The target is a DUF6262 family protein from Enterocloster, possibly a single domain of it: MKKYDHMVELNRQSSKEKITRAITAIADMEQKAEKISVAELVLRTELSRAFFYKNEEVRVALDAAMRRQQGMRFVSPRKVILDAAMDQELSLKDRKIKKLEEQVKTLSTQNEKLQKAINRKELAFIKSL

The starting design is a minibinder of 83 residues: SNDDDGDGPLSGEQLVIFALEALAAAQADAARGDYMPFLVEHRIEALRDILSNEDGEFTLSPEERRIVEAALAAIEAIRRANQ

Here is the predicted structure of the unmutated complex.
Amino acid sequence: MKKYDHMVELNRQSSKEKITRAITAIADMEQKAEKISVAELVLRTELSRAFFYKNEEVRVALDAAMRRQQGMRFVSPRKVILDAAMDQELSLKDRKIKKLEEQVKTLSTQNEKLQKAINRKELAFIKSL
Amino acid sequence: SNDDDGDGPLSGEQLVIFALEALAAAQADAARGDYMPFLVEHRIEALRDILSNEDGEFTLSPEERRIVEAALAAIEAIRRANQ
């Protein structure tokens, strides 16, 4: 009973967080005079396209924001497209960089261990002379 | 009934409802004399995104696809009539 209510509340909090991320991103794009699009919102929020089409509160906010953008001048469409493509590329590269940094850290630690082992063997050989 | 994870794929029925709501909204704006070209373009882009199904998230039956296509064509006709 109370466990069930707790799980329901956790699900509502997760949904609220996703909605807040979406609405914040919409507001941020509008503040920057950027043409709002679902493709760009997906990139910025890491939410799915289905979320933007499915969630009623987000759809209402999106519709209202686009109505406010009617007749406004935007940042150059070419620049917006380039920035969106660059942000997607940067996000993918950031994930790859994090993976490579972990590998470098692991290999660096192994290299230090091997170097110390070599140094010990070299020292031991010299002393045996 | 519907599982509301928020990030799950939309059913074909939900996609049809979405498309028909987009058309109804575009028609309502046009009927008020409030043609909204940027919002109309957004609705067109959304329906084209669904039909292209680039990421496989938008599974439609043949009948559902025809309905979404018809809604898209109707919104495109509104755009043409107001340009």
């Amino acid at each position: 009973m109370k466990k069930y209510d707790h799980m329901v509340e956790l699900n509502r909090q997760s949904s609220k967080e996703k909605i807040t991320r979406a609405i914040t991103a919409i507001a941020d794009m509008e503040q920057k005079a950027e043409k709002i699009s679902v493709a760009e919102l997906v990139l910025r929020t890491e939410l799915s396209r289905a979320f933007f089409y499915k969630n009623e509160e987000v759809r209402v906010a999106l519709d209202a924001a686009m109505r406010r953008q009617q007749g406004m001048r935007f940042v150059s469409p070419r620049k917006v497209i380039l920035d969106a493509a660059m942000d997607q590329e940067l996000s993918l590269k950031d994930r790859k960089i994090k993976k490579l940094e972990e590998q470098v850290k692991t290999l660096s630690t192994q290299n230090e261990k091997l170097q110390k082992a070599i140094n010990r063997k070299e020292l031991a050989f010299i002393k045996s002379l | 009934s519907n599982d509301d994870d928020g990030d799950g794929p939309l059913s074909g029925e939900q996609l049809v409802i979405f498309a028909l709501e987009a058309l109804a909204a575009a028609q309502a704006d046009a009927a008020r004399g409030d043609y909204m070209p940027f919002l109309v373009e957004h609705r067109i882009e959304a329906l084209r995104d669904i039909l292209s199904n680039e990421d496989g998230e938008f599974t439609l039956s043949p009948e559902e696809r025809r309905i979404v296509e018809a809604a898209l064509a109707a919104i495109e006709a509104i755009r043409r009539a107001n340009q």

The site is mostly helical. Target Arg49, Lys54, Arg59 and Arg67 give it positive charge, Asp63 adds a negative one, and Ala50, Tyr53 and Met66 offer nonpolar surface. The binder meets it with helix 1, helix 2 and nearby loops. All structures and effects on binding described here come from prediction, not from laboratory measurement. Each variant is made from, and compared with, the best design so far, called the working design.

We begin with F18L. In binder helix 1, Phe18 rests against target Tyr53 and Arg59. The substitution is predicted to be tolerated, and the working design stays as it is. Leu18 only grazes Tyr53, while binder Ile50 loses target Tyr53 and binder Phe58 loses target Arg49. An aromatic ring seems dispensable here.

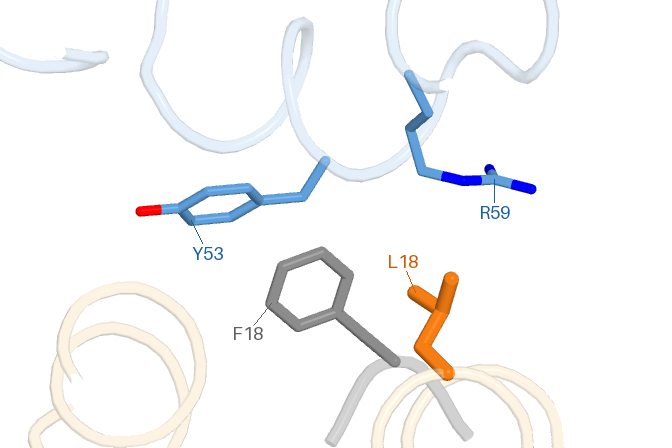
F18L near target Tyr53 and Arg59, with the old side chain gray, the new one orange and target residues blue. In every panel, a dashed line is a polar contact in that particular model; the discussion ignores those that don't recur across predictions.

F18T replaces the same ring, lying on target Tyr53 and Arg59, with a small polar side chain. This variant ranks lower. Thr18 makes only glancing contact with both, and binder Ile50 again leaves Tyr53. Since leucine also loses contacts, the difference may lie in its greater hydrophobic bulk and better fit to a helix.

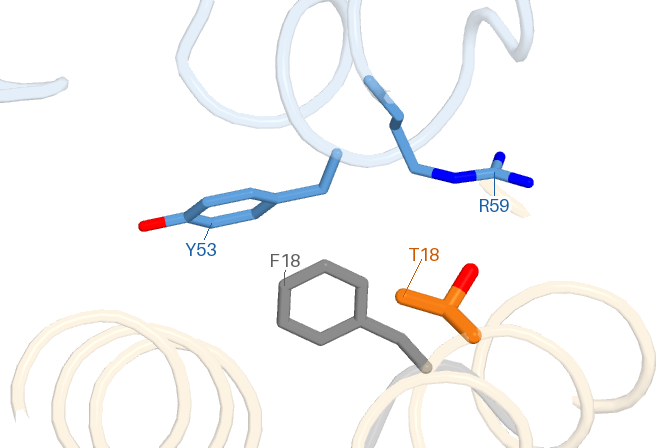
F18T beside target Tyr53 and Arg59.

D55K reverses the charge of binder Asp55, a loop residue that lies against target Arg49 and forms a salt bridge with it. The ranking is essentially unchanged, and the substitution is not kept. Lys55 finds no stable partner, but the backbone of binder Pro9 gains a hydrogen bond to target Lys54, which may offset the loss.

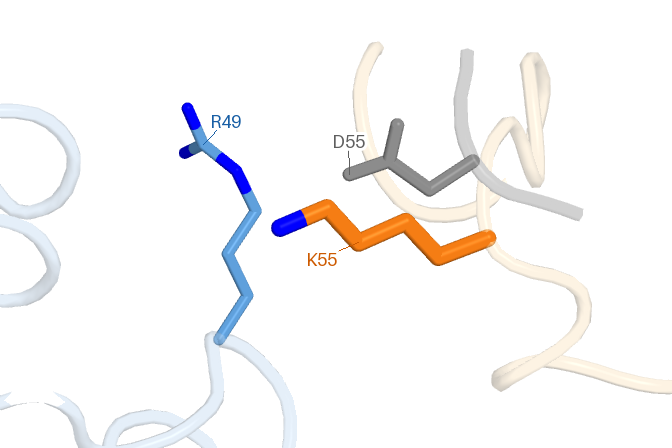
Position 55 in D55K, with target Arg49.

In L10G/H42N, the binder's loop residue Leu10 starts against target Ala50, Tyr53 and Lys54, and His42 of helix 2 against target Met66. Together the substitutions are predicted to be tolerated, though neither is carried forward. Gly10 has no lasting contact, and Asn42 still touches Met66. The binder shifts, bringing its Gln14 and Leu15 onto target Lys54, with Gln14 also hydrogen-bonding to target Arg59. Gains and losses may be cancelling.

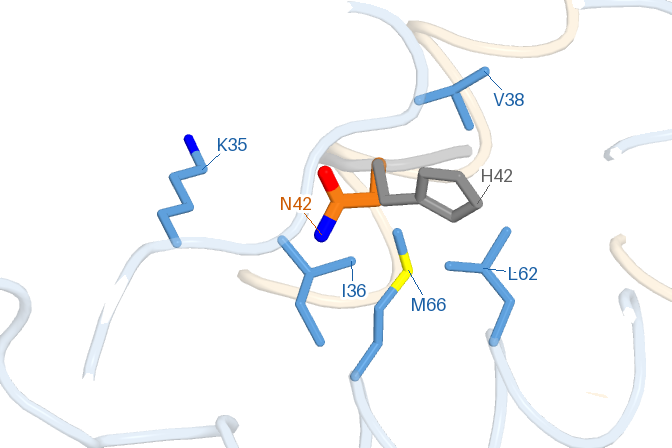
H42N among target residues including Val38, Leu62 and Met66.

Y35V/F38W alters binder Tyr35, a loop residue with no stable target contact, and Phe38 of helix 2, which touches target Gln69 and Phe74 and hydrogen-bonds to Gln70 through its backbone. The predicted effect is negative. The complex is too uncertain for new contacts to be read. Tryptophan may be too bulky, or Tyr35 may support the fold, but the pair cannot tell us.

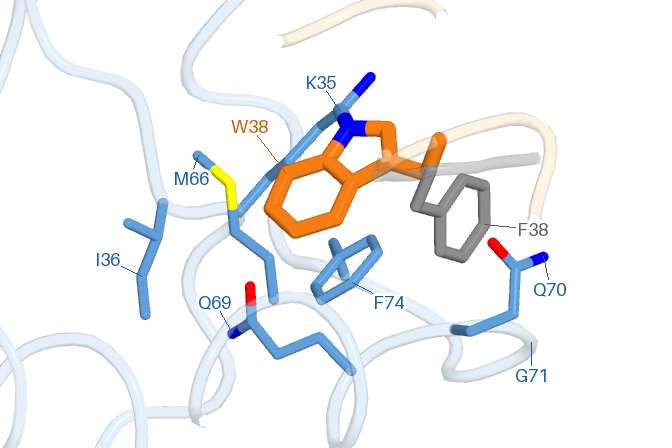
F38W with nearby target residues, including Gln69, Gln70 and Phe74.

L10D puts a carboxylate where binder Leu10 contacts target Ala50, Tyr53 and Lys54. This variant is predicted to bind far better and becomes the working design. Asp10 itself holds no steady contact. Instead the binder shifts as it did with L10G/H42N: its Gln14 and Leu15 meet target Lys54, and Gln14 hydrogen-bonds to target Arg59. Removing leucine probably lets helix 1 settle onto the site, and the added negative charge may suit this basic surface.

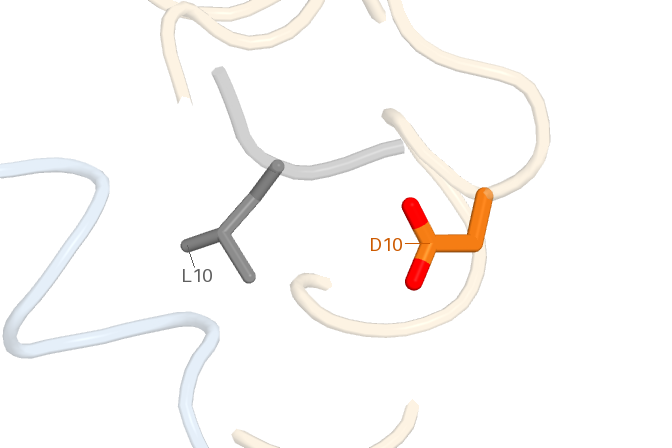
L10D, with the old binder overlaid on the new pose and no target residue near enough to be drawn.

I50L exchanges one isomer for another in binder helix 2, where Ile50 sits against target Tyr53. It is predicted to be severely damaging and is discarded. Leu50 still touches Tyr53. Binder Asp49 stops packing against target Arg49, whose backbone gains a hydrogen bond from binder Glu57. These modest changes do not explain so large an effect, though the branching of isoleucine may matter for seating the helix.

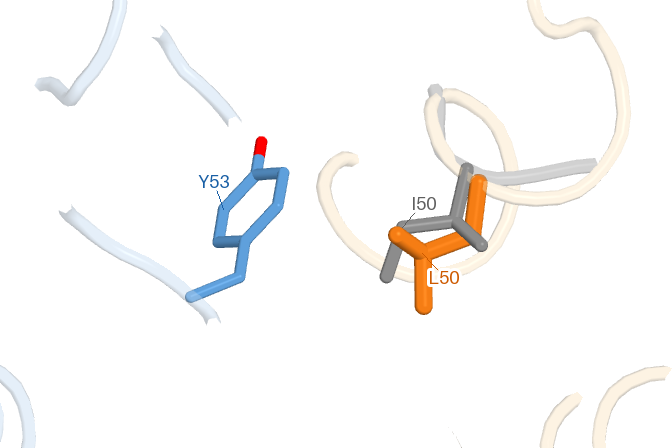
I50L and target Tyr53, with the old binder superimposed on the new pose.

With D55V we return to binder Asp55, still salt-bridged to target Arg49. The variant ranks below the working design. Val55 has no stable contact, and binder Glu57 trades its own salt bridge with Arg49 for a hydrogen bond to that residue's backbone. Lysine was tolerated before the binder shifted, so the value of this charge pairing may depend on the pose.

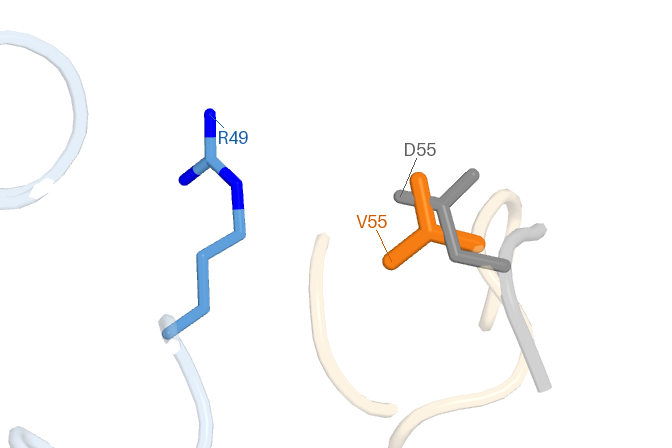
D55V next to target Arg49.

S11E/M36F changes binder Ser11 in helix 1, which just brushes target Lys54, and loop residue Met36, which lies on target Arg67 and Gln70. The pair is predicted to bind worse. Glu11 gains packing and a salt bridge with Lys54, while Phe36 keeps only Gln70. A new salt bridge evidently need not improve a design, although we cannot assign the loss to either substitution.

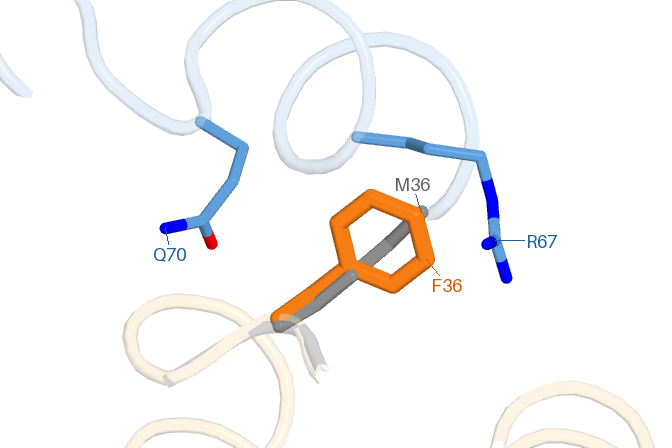
M36F with target Arg67 and Gln70.

D5Y/M36T involves two binder loop residues: Asp5, in marginal contact with target Lys54, and Met36, on target Arg67 and Gln70. The predicted effect is neutral, so the working design stands. Tyr5 has no steady partner, and Thr36 touches and hydrogen-bonds to Gln70. Binder Phe38 loses its backbone bond to Gln70, and binder Glu57 swaps its salt bridge with target Arg49 for a bond to the backbone. Around Gln70, one hydrogen bond may simply replace another.

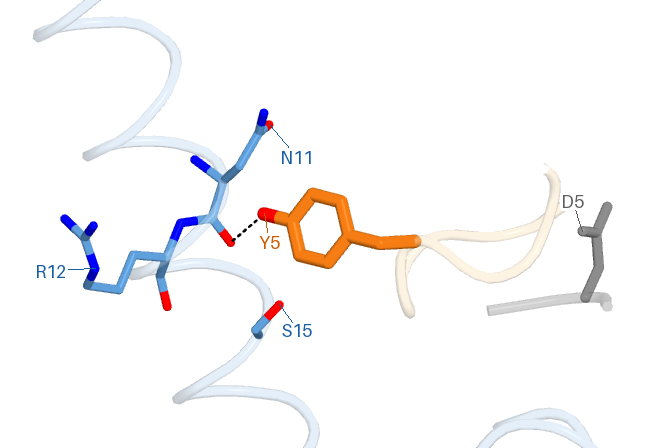
D5Y near target Asn11, Arg12 and Ser15, with the old binder laid over the new pose.

F38T/D55Y acts at both ends of the site. Binder Phe38 now touches target Lys35, Met66, Gln69 and Gln70, with a backbone bond to Gln70, and binder Asp55 pairs with target Arg49. This variant ranks far lower. Thr38 retains only the backbone bond. Tyr55 lies against Arg49, as does binder Glu57, but the salt bridges from both positions are gone. Lost packing and lost charge pairing could each contribute.

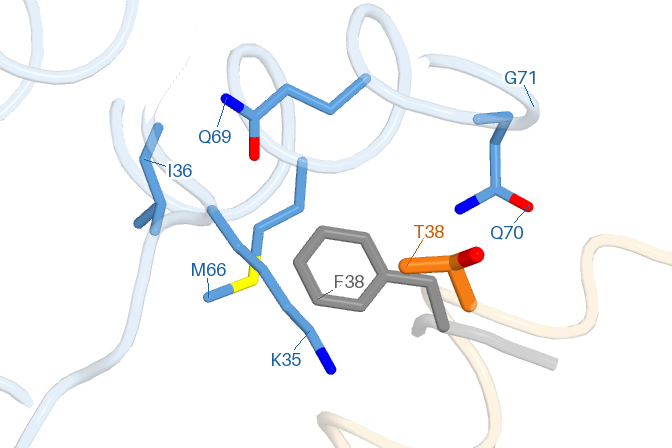
F38T amid target residues including Lys35, Met66, Gln69 and Gln70.

D4Q/A46F replaces binder Asp4, a loop residue grazing target Lys18, Phe51 and Lys54, and Ala46 of helix 2, which sits against target Tyr53. The predicted effect is strongly negative. Gln4 has no stable contact, and Phe46 stays on Tyr53. Despite gains elsewhere, including a salt bridge from binder Glu54 to target Arg49, binder Gln14 and Leu15 lose the contacts that arrived with L10D. The large ring may wedge helix 1 away, though the lost charge at position 4 could also matter.

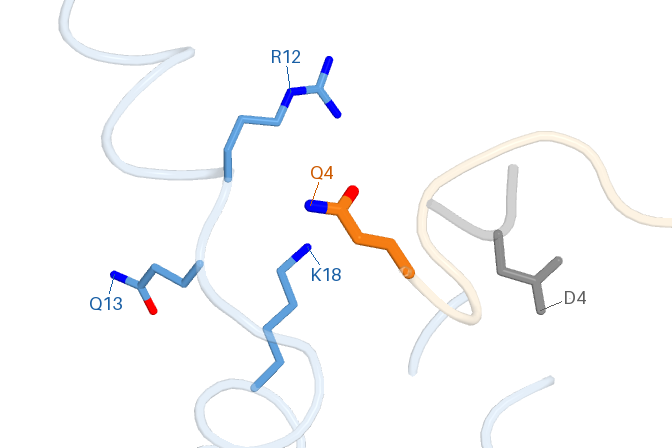
D4Q with target Arg12, Gln13 and Lys18, the old binder overlaid on the new pose.

F38N places a small amide where binder Phe38 touches target Lys35, Met66, Gln69 and Gln70. It is predicted to be advantageous and joins L10D in the working design. Asn38 keeps the backbone bond to Gln70 and packs against that residue alone. Fewer contacts do not explain a gain, but asparagine may suit this largely polar edge near the start of helix 2. The result also cautions against blaming the F38T/D55Y outcome on loss of the ring.

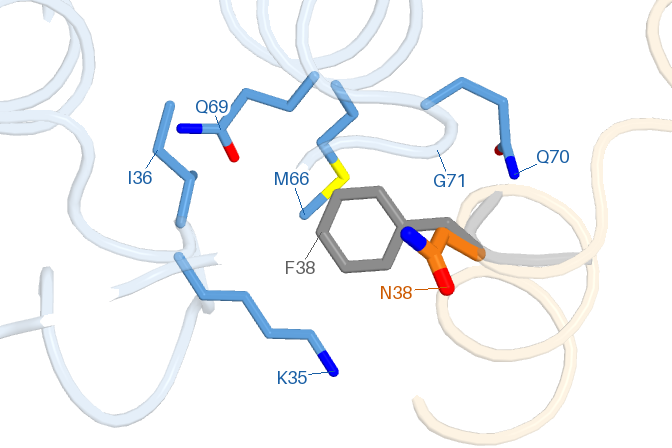
F38N and the surrounding target residues, including Met66, Gln69 and Gln70.

H42N now appears alone, again changing the binder histidine that lies on target Met66. The variant is predicted to bind much worse. Asn42 still touches Met66, and binder Glu57 gains a hydrogen bond to the backbone of target Ala50, so the contacts reveal little. The histidine ring may cover methionine better. If so, L10G may have masked that cost earlier, although the background also differed.

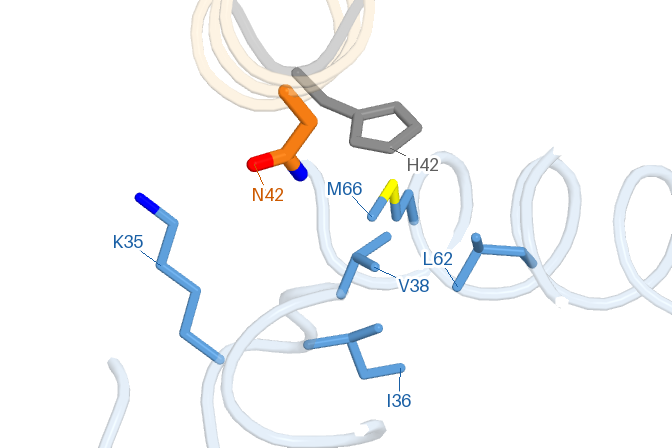
H42N beside target Met66, with Val38 and Leu62 among the other residues drawn.

D55E lengthens binder Asp55, the partner of target Arg49, by a methylene group. It ranks lower and is set aside. Glu55 preserves the salt bridge, so the contacts offer no explanation. In this pose the shorter aspartate may fit the loop better, making charge only part of the requirement.

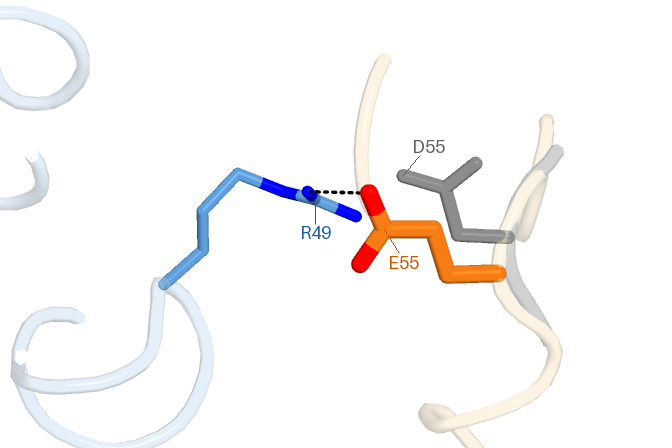
D55E alongside target Arg49.

R43Y/F58M changes binder Arg43 in helix 2, which pairs with target Asp63 but lies near the like charge of target Arg67, and loop residue Phe58, which rests on target Ala50 and Tyr53. The predicted effect is positive, and both substitutions enter the working design. Tyr43 hydrogen-bonds to Asp63 without repelling Arg67, and Met58 keeps the contacts of the old ring. Binder Glu57 gains a hydrogen bond to target Ser48 and, through its backbone, another to target Lys54. Reduced repulsion and a more adaptable loop are both plausible causes, and neither is isolated.

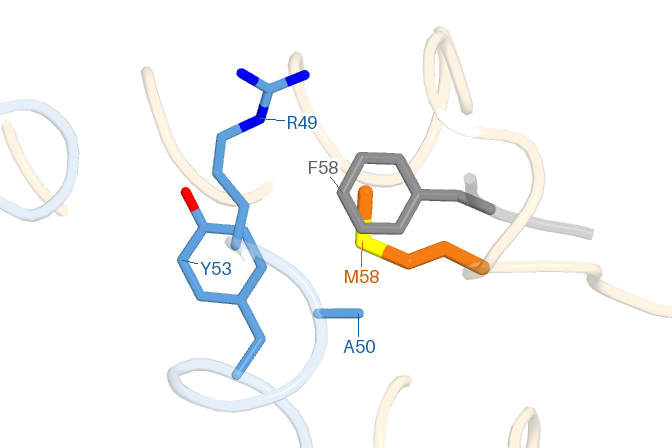
F58M with target Arg49, Ala50 and Tyr53.

L15V shortens binder Leu15, which lies against target Lys54 from helix 1. The substitution is predicted to be damaging and is not retained. Val15 still reaches Lys54, but binder Phe18 loses contact with target Tyr53. Valine, branched close to the backbone and less suited to helices, probably disturbs how helix 1 sits.

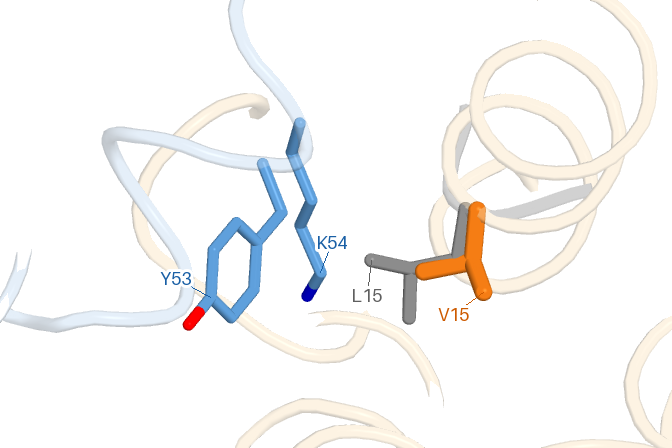
L15V near target Tyr53 and Lys54.

The best design overall carries L10D/F38N/R43Y/F58M. It ranks far above the start, and its interface is predicted with confidence: SNDDDGDGPDSGEQLVIFALEALAAAQADAARGDYMPNLVEHYIEALRDILSNEDGEMTLSPEERRIVEAALAAIEAIRRANQ

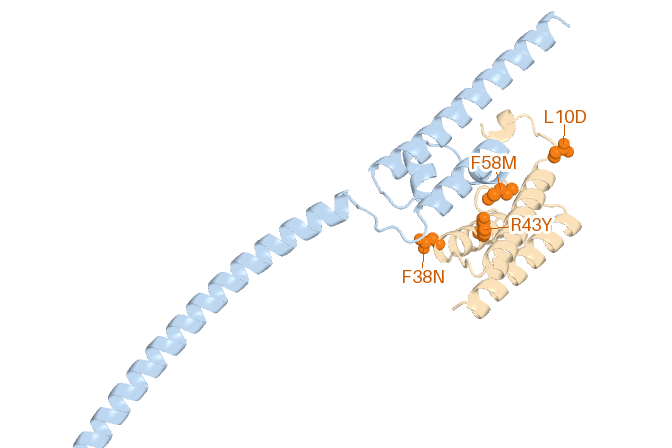
The whole final complex, with the target pale blue, the binder pale orange and side chains that differ from the start as orange spheres.

For this target, the predictions favor nonpolar side chains of the right shape around its Tyr53: binder Phe18, Ala46, Ile50 and Met58. Leucine is tolerated at position 18 in the starting pose, but avoid threonine there and leucine at 50, and be wary of bulk at 46. They also favor aspartate over leucine at binder position 10, with Gln14 and Leu15 against target Lys54 and Gln14 bonded to target Arg59. Position 15 prefers leucine to valine.

Acidic binder residues answer the target's positive charges in the best model: Asp4 meets Lys18, Glu21 meets Arg59, Asp29 meets Arg67 and Asp49 meets Arg49. Binder Asp55 is favored over valine or glutamate, although its salt bridge is not among the final contacts. Along helix 2, the predictions favor keeping His42 and Leu39 on target Met66, placing a small polar Asn38 by target Gln70, and, as part of a pair with Met58, offering target Asp63 the neutral Tyr43 in place of a positive charge near target Arg67.